# Reshaping a nanobody against a DinB-like protein

The target was a DinB-like domain-containing protein from Pirellulaceae.

Target sequence: MNELLRTIEAYAKGPDRLESAVAGLAREQRHAKPGPGDWSIHEVVVHLADSDSVSIERMKRIAAMEEPKLLDYDETAFIRELKPELQTIEDALLLFRVNRRQWSRVLRTLPESIFDRVGHHSVSGPVSLRQMIPLYIEHLEGHLAFIRQKRERLMCPLETEQ

Starting nanobody, numbered sequentially: QVQLQESGGGSVQAGGSLRLSCVASGSVFFIKIMDWYRQAPGKQRELVAGIIIGGTIDYGDFVKGRFTISRDNAKNTVYLQMDSLKPEDTAVYYCAAAWDRSPRSEPDYWGHGTQVTVSS

Structure prediction before any mutation:
């Protein structure tokens, strides 16, 4: 239980970490593409909001349903086809924050046995709720590292304090 | 953390064929791109072929239809079929992988490499 609660709290801190990672960027810096085919920082943040909404729906299915099917999705197609320029960074950050805040509140109350329930991902196979929480901590941290790399290429690295 | 293990390298006569394999293990859930790179002595590392889940494939210009990349999602394995090999294809071949971002992202993980040697 203590390890699980620590993991849930780390997950819940994600919105603060994401907001800090993009702080102080001008619009042109957020939309700059470091190389051919690479996402801008703006597109990474939109992707994070998309991925988090999908992951929370998956976790809700696992917690509330008997061995649910969990569909894979094409995150590149979501960015390519769904007009990321119309999805503001402010709204993406807000979606990420509200989704994680509300879902974390629920997660803290669930009996530990619920975290051992499994869903069946169409590509990855069986995955438990207990496994999904650290996966999405890792997903955020990986993208924060990518954002840091993009800031360095744009000559706007993060300050020690915001 | 992701580990990549190459196999299938070796020595072959010019005009011959080799099939390289790379198995990904560990936290592979977010890996969307798998690539082959090569590096000959004294040369810069260069892209040979890349594949994204969903099937988008990219080849280096020097390939000219001689190599084919493919992927087995169930085994988390990518293959490079190399045909019509030339002495200039002699290099260490590296498997590489990248997370769920745009198709031409810089690799996040690298294998240890497998030697390919093509004799005239």

All structures and binding changes were predicted by computation, and none was confirmed by measurement.

## Design 1: binder positions 30 and 99

Leucine went in place of Phe30 in CDR1, and arginine in place of Trp99 in CDR3. Phe30 had rested against the target's helical Leu135, Tyr136 and His139, and Trp99 against its Glu138, His139, Gly142 and Phe146.

The pair was a predicted loss for binding, so the starting design stayed. The variant could not be placed reliably, leaving the cause open.

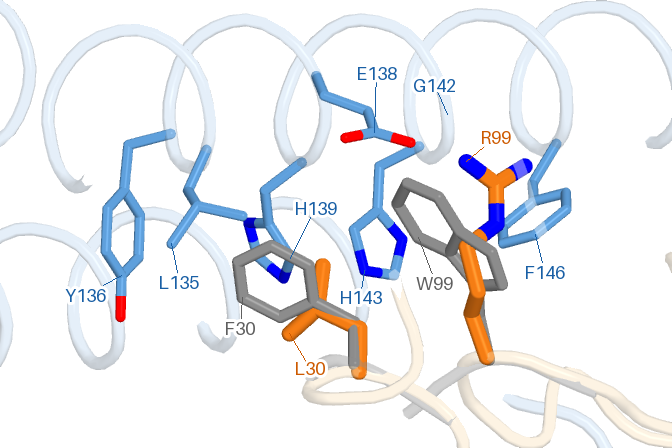
Leu30 and Arg99 (orange), overlaid on the earlier pose with the old side chains (gray), near target Leu135, Glu138 and His139 (blue). These views use one predicted model apiece and draw its polar contacts as dashes; the text goes by what most predictions agree on, which may be fewer bonds.

## Design 2: binder positions 29 and 101

Leucine replaced Phe29, which had touched target His121, Ser124 and Leu135. Proline replaced Arg101, which had lain against target Trp39 and Phe146.

This binder was predicted to underperform the starting design, and its position was uncertain. Leucine may have covered too little surface, or proline may have constrained CDR3.

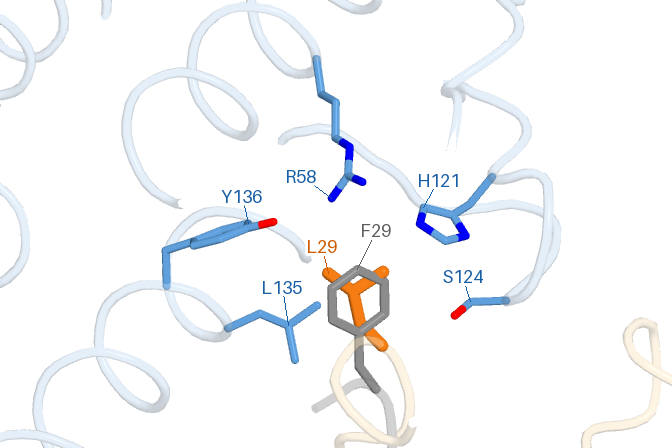
Leucine in place of Phe29, with target His121, Ser124 and Leu135.

## Design 3: binder positions 30 and 108

Glutamate replaced both Phe30, beside target Leu135 and Tyr136, and Asp108, a CDR3 residue touching target Phe146.

The model suggested that these swaps loosened binding, and it gave no dependable arrangement. A charge at position 30 plausibly suited its largely hydrophobic surroundings poorly.

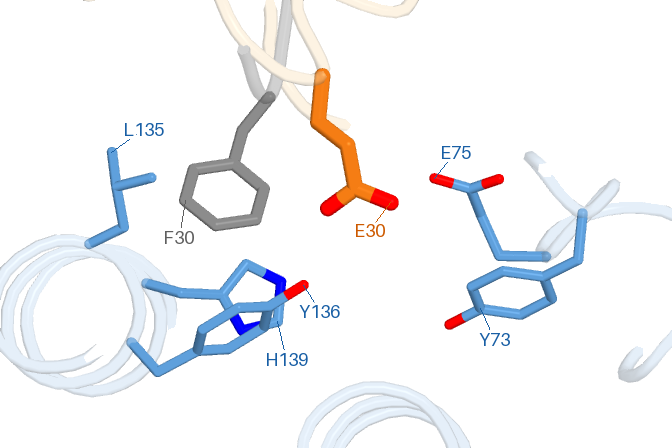
Glutamate in place of Phe30, overlaid on the earlier pose, with target Leu135, Tyr136 and His139.

## Design 4: binder positions 30 and 32

Serine took the place of Phe30 on the same patch. Leucine replaced Lys32, a CDR1 residue that had formed salt bridges with target Asp72 and Glu75.

Our model estimated that the pair diminished binding, with no trustworthy geometry. Serine offers little hydrophobic surface and leucine cannot pair with acids, so either could have been responsible.

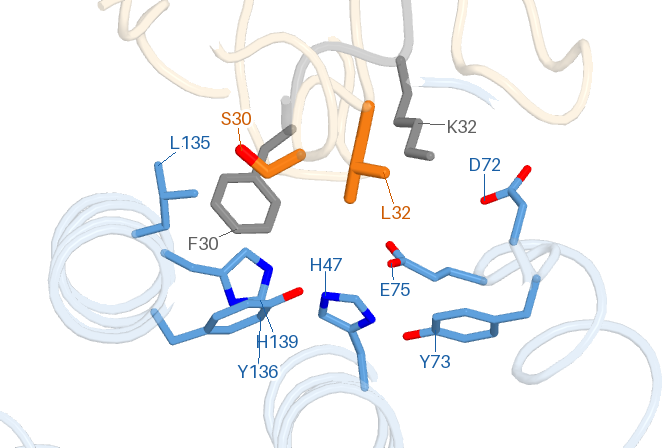
Ser30 and Leu32, with target Asp72, Glu75, Leu135 and Tyr136.

## Design 5: binder positions 29 and 30

Isoleucine replaced Phe29 and methionine replaced Phe30. Together, the two rings had spanned the target from His121 and Ser124 to Leu135, Tyr136 and His139.

The result was a computed loss for binding, again without a reliable placement. Both newcomers were hydrophobic, hinting that this stretch also needed ring shape or bulk.

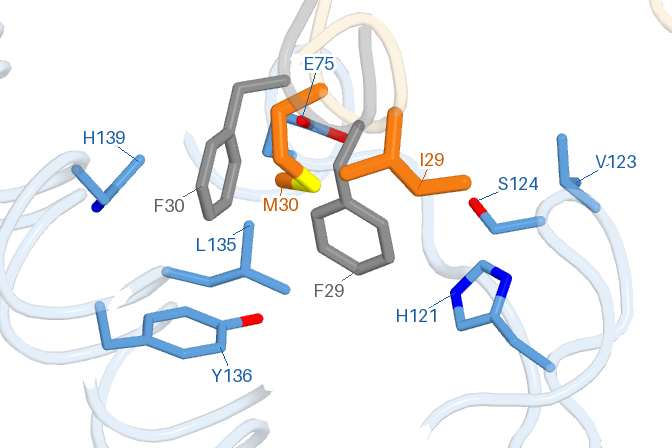
Ile29 and Met30, overlaid on the earlier pose, with target His121, Ser124, Leu135 and Tyr136.

## Design 6: binder positions 30 and 103

Aspartate replaced Phe30, next to target Leu135 and Tyr136. Lysine replaced Pro103 in CDR3, which had only grazed target Gly37.

The binder was expected to underperform the starting design, and its docking was unresolved. Burying an acid may have been costly, though losing proline could also have unsettled the loop.

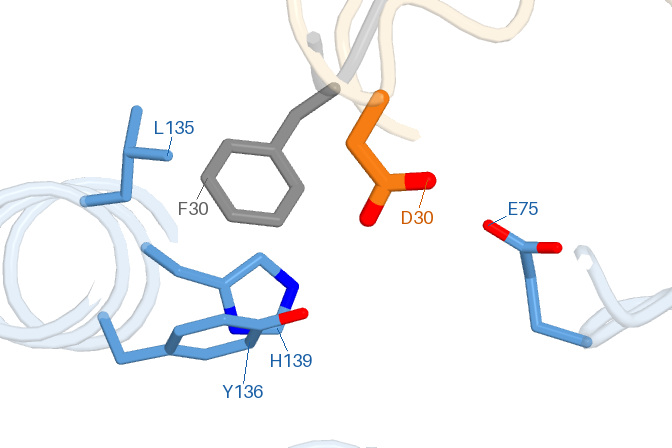
Aspartate in place of Phe30, overlaid on the earlier pose, with target Leu135, Tyr136 and His139.

## Design 7: binder positions 107 and 108

In CDR3, arginine replaced Pro107, which had no lasting target contact, and asparagine replaced Asp108, beside target Phe146.

The modeled complex suggested tighter binding, and this became the best design so far. Arg107 merely brushed Phe146, while Asn108 kept its predecessor's contact. The binder shifted, bringing its Gln1 against target Glu138 and its Pro103 against target Gly37, and the backbone of its Phe29 gained a hydrogen bond to target Ser124. The benefit may have come from this repositioning.

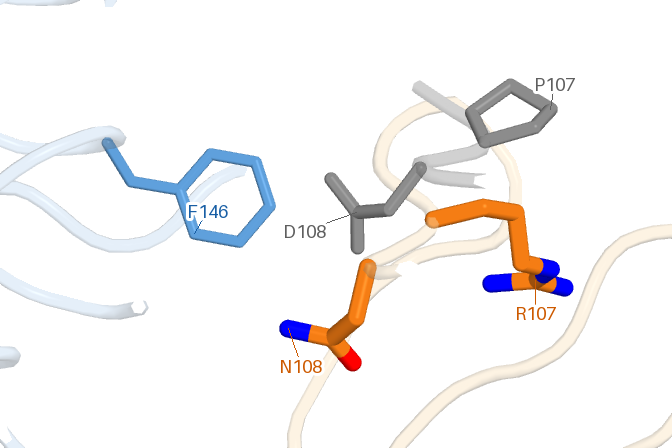
Arg107 and Asn108, with target Phe146.

## Design 8: binder positions 29 and 109

Tyrosine replaced Phe29, which by then touched target His121, Ser124, Val127 and Leu135. Phenylalanine replaced Tyr109 in CDR3, which had hydrogen-bonded to target Glu138.

Our model estimated that the swaps boosted binding, and both were carried forward. Tyr29 kept the backbone bond to Ser124 and lay along target Gly125, Pro126 and Val127, while Phe109 had no persistent contact. The binder's Phe30 also reached target His121. A better CDR1 fit may have outweighed the lost bond to Glu138.

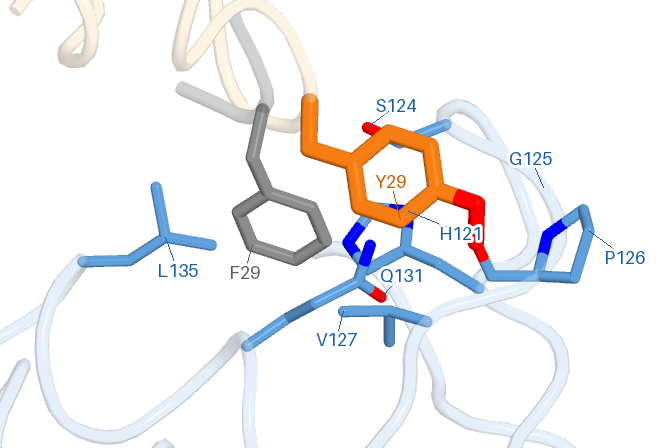
Tyrosine in place of Phe29, with target Ser124, Gly125, Pro126 and Val127.

## Design 9: binder positions 29 and 30

Tryptophan replaced Tyr29, which had followed the target from Ser124 to Val127. Leucine replaced Phe30, then touching target His121, Leu135 and Tyr136.

This was a predicted gain for binding and became the best design so far. Trp29 contacted target His121, Ser124, Val127 and Leu135, and added a hydrogen bond to the backbone of Gly125. Leu30 retained Leu135 and Tyr136, although the binder's Lys32 lost its bridge to target Asp72.

Tryptophan's broad ring and hydrogen-bond donor seemed to suit this site. Leu30 had also appeared in design 1, so its effect probably depended on the accompanying swaps.

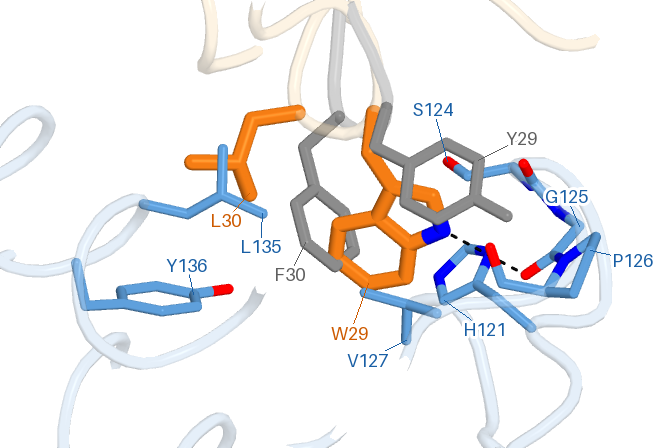
Trp29 and Leu30, with target His121, Gly125, Val127, Leu135 and Tyr136.

## Design 10: binder positions 27 and 99

Histidine replaced Ser27, a CDR1 residue hydrogen-bonded to target Glu138. Serine replaced Trp99, which had lain against target Glu138 and His139.

The binder was predicted to underperform the best design so far, and was set aside. His27 preserved the bond and reached target Leu135, but Ser99 only skimmed target Glu75 and His139. Lost coverage at position 99 was the likelier cause.

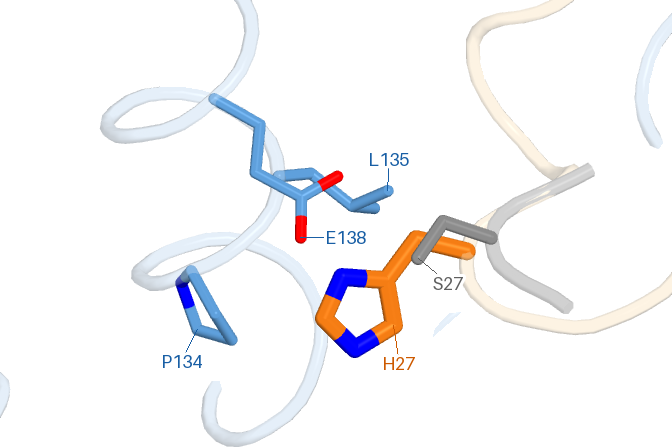
Histidine in place of Ser27, with target Leu135 and Glu138.

## Design 11: binder positions 101 and 108

Valine replaced Arg101, and histidine replaced Asn108, beside target Phe146. Arg101 had by then settled on a target loop, forming salt bridges with Asp72 and Glu75 and a hydrogen bond to the backbone of Tyr73.

The modeled complex suggested looser binding, so neither swap was kept. His108 still touched Phe146, but Val101 retained only backbone bonds to target Glu75 and Thr76. The binder's Lys32 picked up Asp72 and Tyr73, apparently too little to replace arginine on this acidic surface.

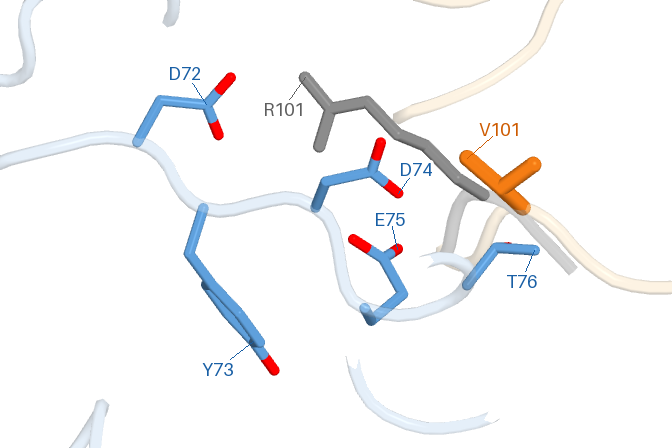
Valine in place of Arg101, with target Asp72 through Thr76.

## Design 12: binder positions 27 and 100

Valine replaced Ser27, the partner of target Glu138. Threonine replaced Asp100 in CDR3, which had hydrogen-bonded to target His47, His139 and His143 despite sitting near the like-charged Glu75.

Our model estimated that the pair greatly diminished binding, and it was dropped. Val27 traded its bond for contact with target Leu135. Thr100 touched His47 and Glu75 but lost every histidine bond. That was probably the main cost, since a lone hydroxyl is a poor substitute for a carboxylate among histidines.

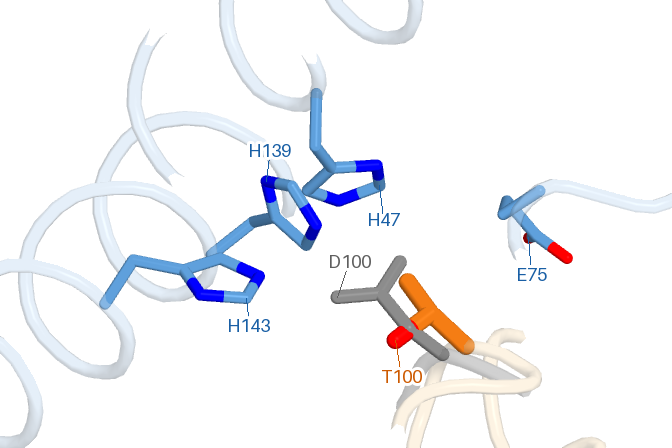
Threonine in place of Asp100, with target His47, Glu75, His139 and His143.

## Design 13: binder positions 99 and 106

Histidine replaced Trp99, beside target Glu138 and His139. Leucine replaced Glu106 in CDR3, which had touched target Phe146 and formed a salt bridge with Lys150.

The pair was roughly binding-neutral in the model and was not adopted. His99 kept both contacts, while Leu106 gave up the bridge and lay against target Trp39 and Phe146. Hydrophobic contact may have offset the lost charge pair.

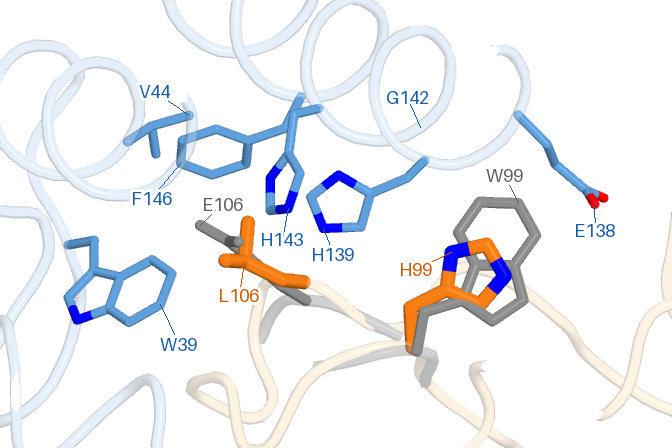
His99 and Leu106, with target Trp39, Glu138, His139 and Phe146.

## Design 14: binder positions 102 and 106

Aspartate replaced Ser102 in CDR3, which had lightly touched target Trp39 and Thr76. Tyrosine replaced Glu106, the partner of target Phe146 and Lys150.

The binder was expected to underperform the best design so far, which stood. Yet Asp102 bonded to Trp39's backbone and took over the Lys150 bridge, and Tyr106 hydrogen-bonded to target Arg153. Meanwhile, the binder's Arg101 lost its bonds to target Asp72, Tyr73 and Thr76. The local gains may have pulled CDR3 away from more valuable contacts.

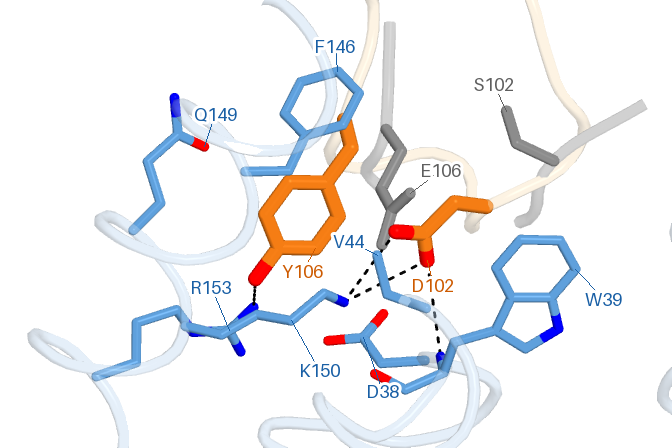
Asp102 and Tyr106, with target Trp39, Phe146, Lys150 and Arg153.

## Design 15: binder positions 52 and 99

Aspartate replaced Ile52 in CDR2, which had no stable target contact. Arginine replaced Trp99, beside target Glu138 and His139.

The modeled complex suggested tighter binding, and both swaps were kept. Asp52 stayed clear of the target, while Arg99 lay against target Leu135 and formed a salt bridge with Glu138. The binder's Gln1 and Ser27 lost their bonds to that glutamate, its Lys32 regained target Asp72, and the backbone bond to target Ser124 passed from Trp29 to Leu30.

The new charge pair was a plausible source of the gain. Arg99 had also featured in design 1, so it may have needed the intervening changes.

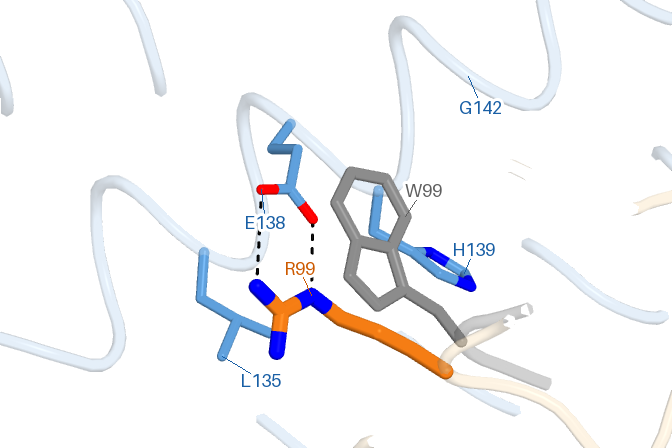
Arginine in place of Trp99, with target Leu135, Glu138 and His139.

## What the predictions favored

Design 15 was the best overall, with a confidently modeled interface and far better predicted binding than the start. It carried Trp29, Leu30, Asp52, Arg99, Arg107, Asn108 and Phe109.

Final sequence: QVQLQESGGGSVQAGGSLRLSCVASGSVWLIKIMDWYRQAPGKQRELVAGIDIGGTIDYGDFVKGRFTISRDNAKNTVYLQMDSLKPEDTAVYYCAAARDRSPRSERNFWGHGTQVTVSS

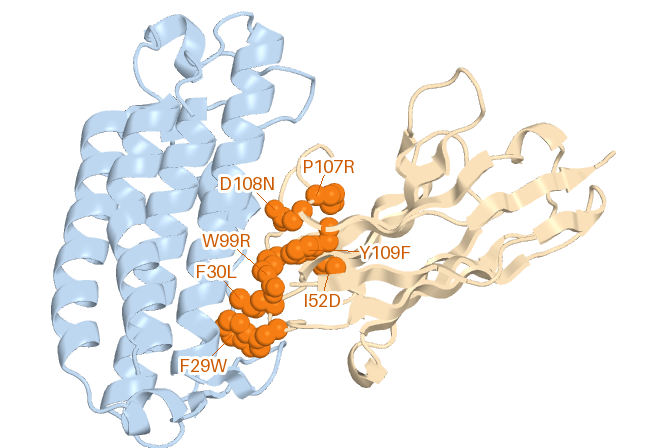
The final complex, with the target pale blue, the binder pale orange and the changed side chains as orange spheres.

Because swaps came in pairs, individual preferences remained inferences. The clearest was for aspartate at binder position 100, facing target His47, His139 and His143. The predictions also favored positive residues around it: Lys32 and Arg101 for the target's acidic Asp72 and Glu75, and, in the final setting, Arg99 for its Glu138.

In CDR1, they favored a large aromatic at position 29, spanning target His121, Val127 and Leu135, with phenylalanine or, beside Trp29, leucine at 30. Binder Glu106 and Asn108 covered target Phe146, and leucine appeared tolerable at 106.

The predictions argued against acidic or small polar residues at binder position 30, aliphatic ones at 29 and a tiny side chain at 99. They also disfavored removing the charges at 32, 100 or 101, or adding contacts that disturbed Arg101's hold on the acidic loop.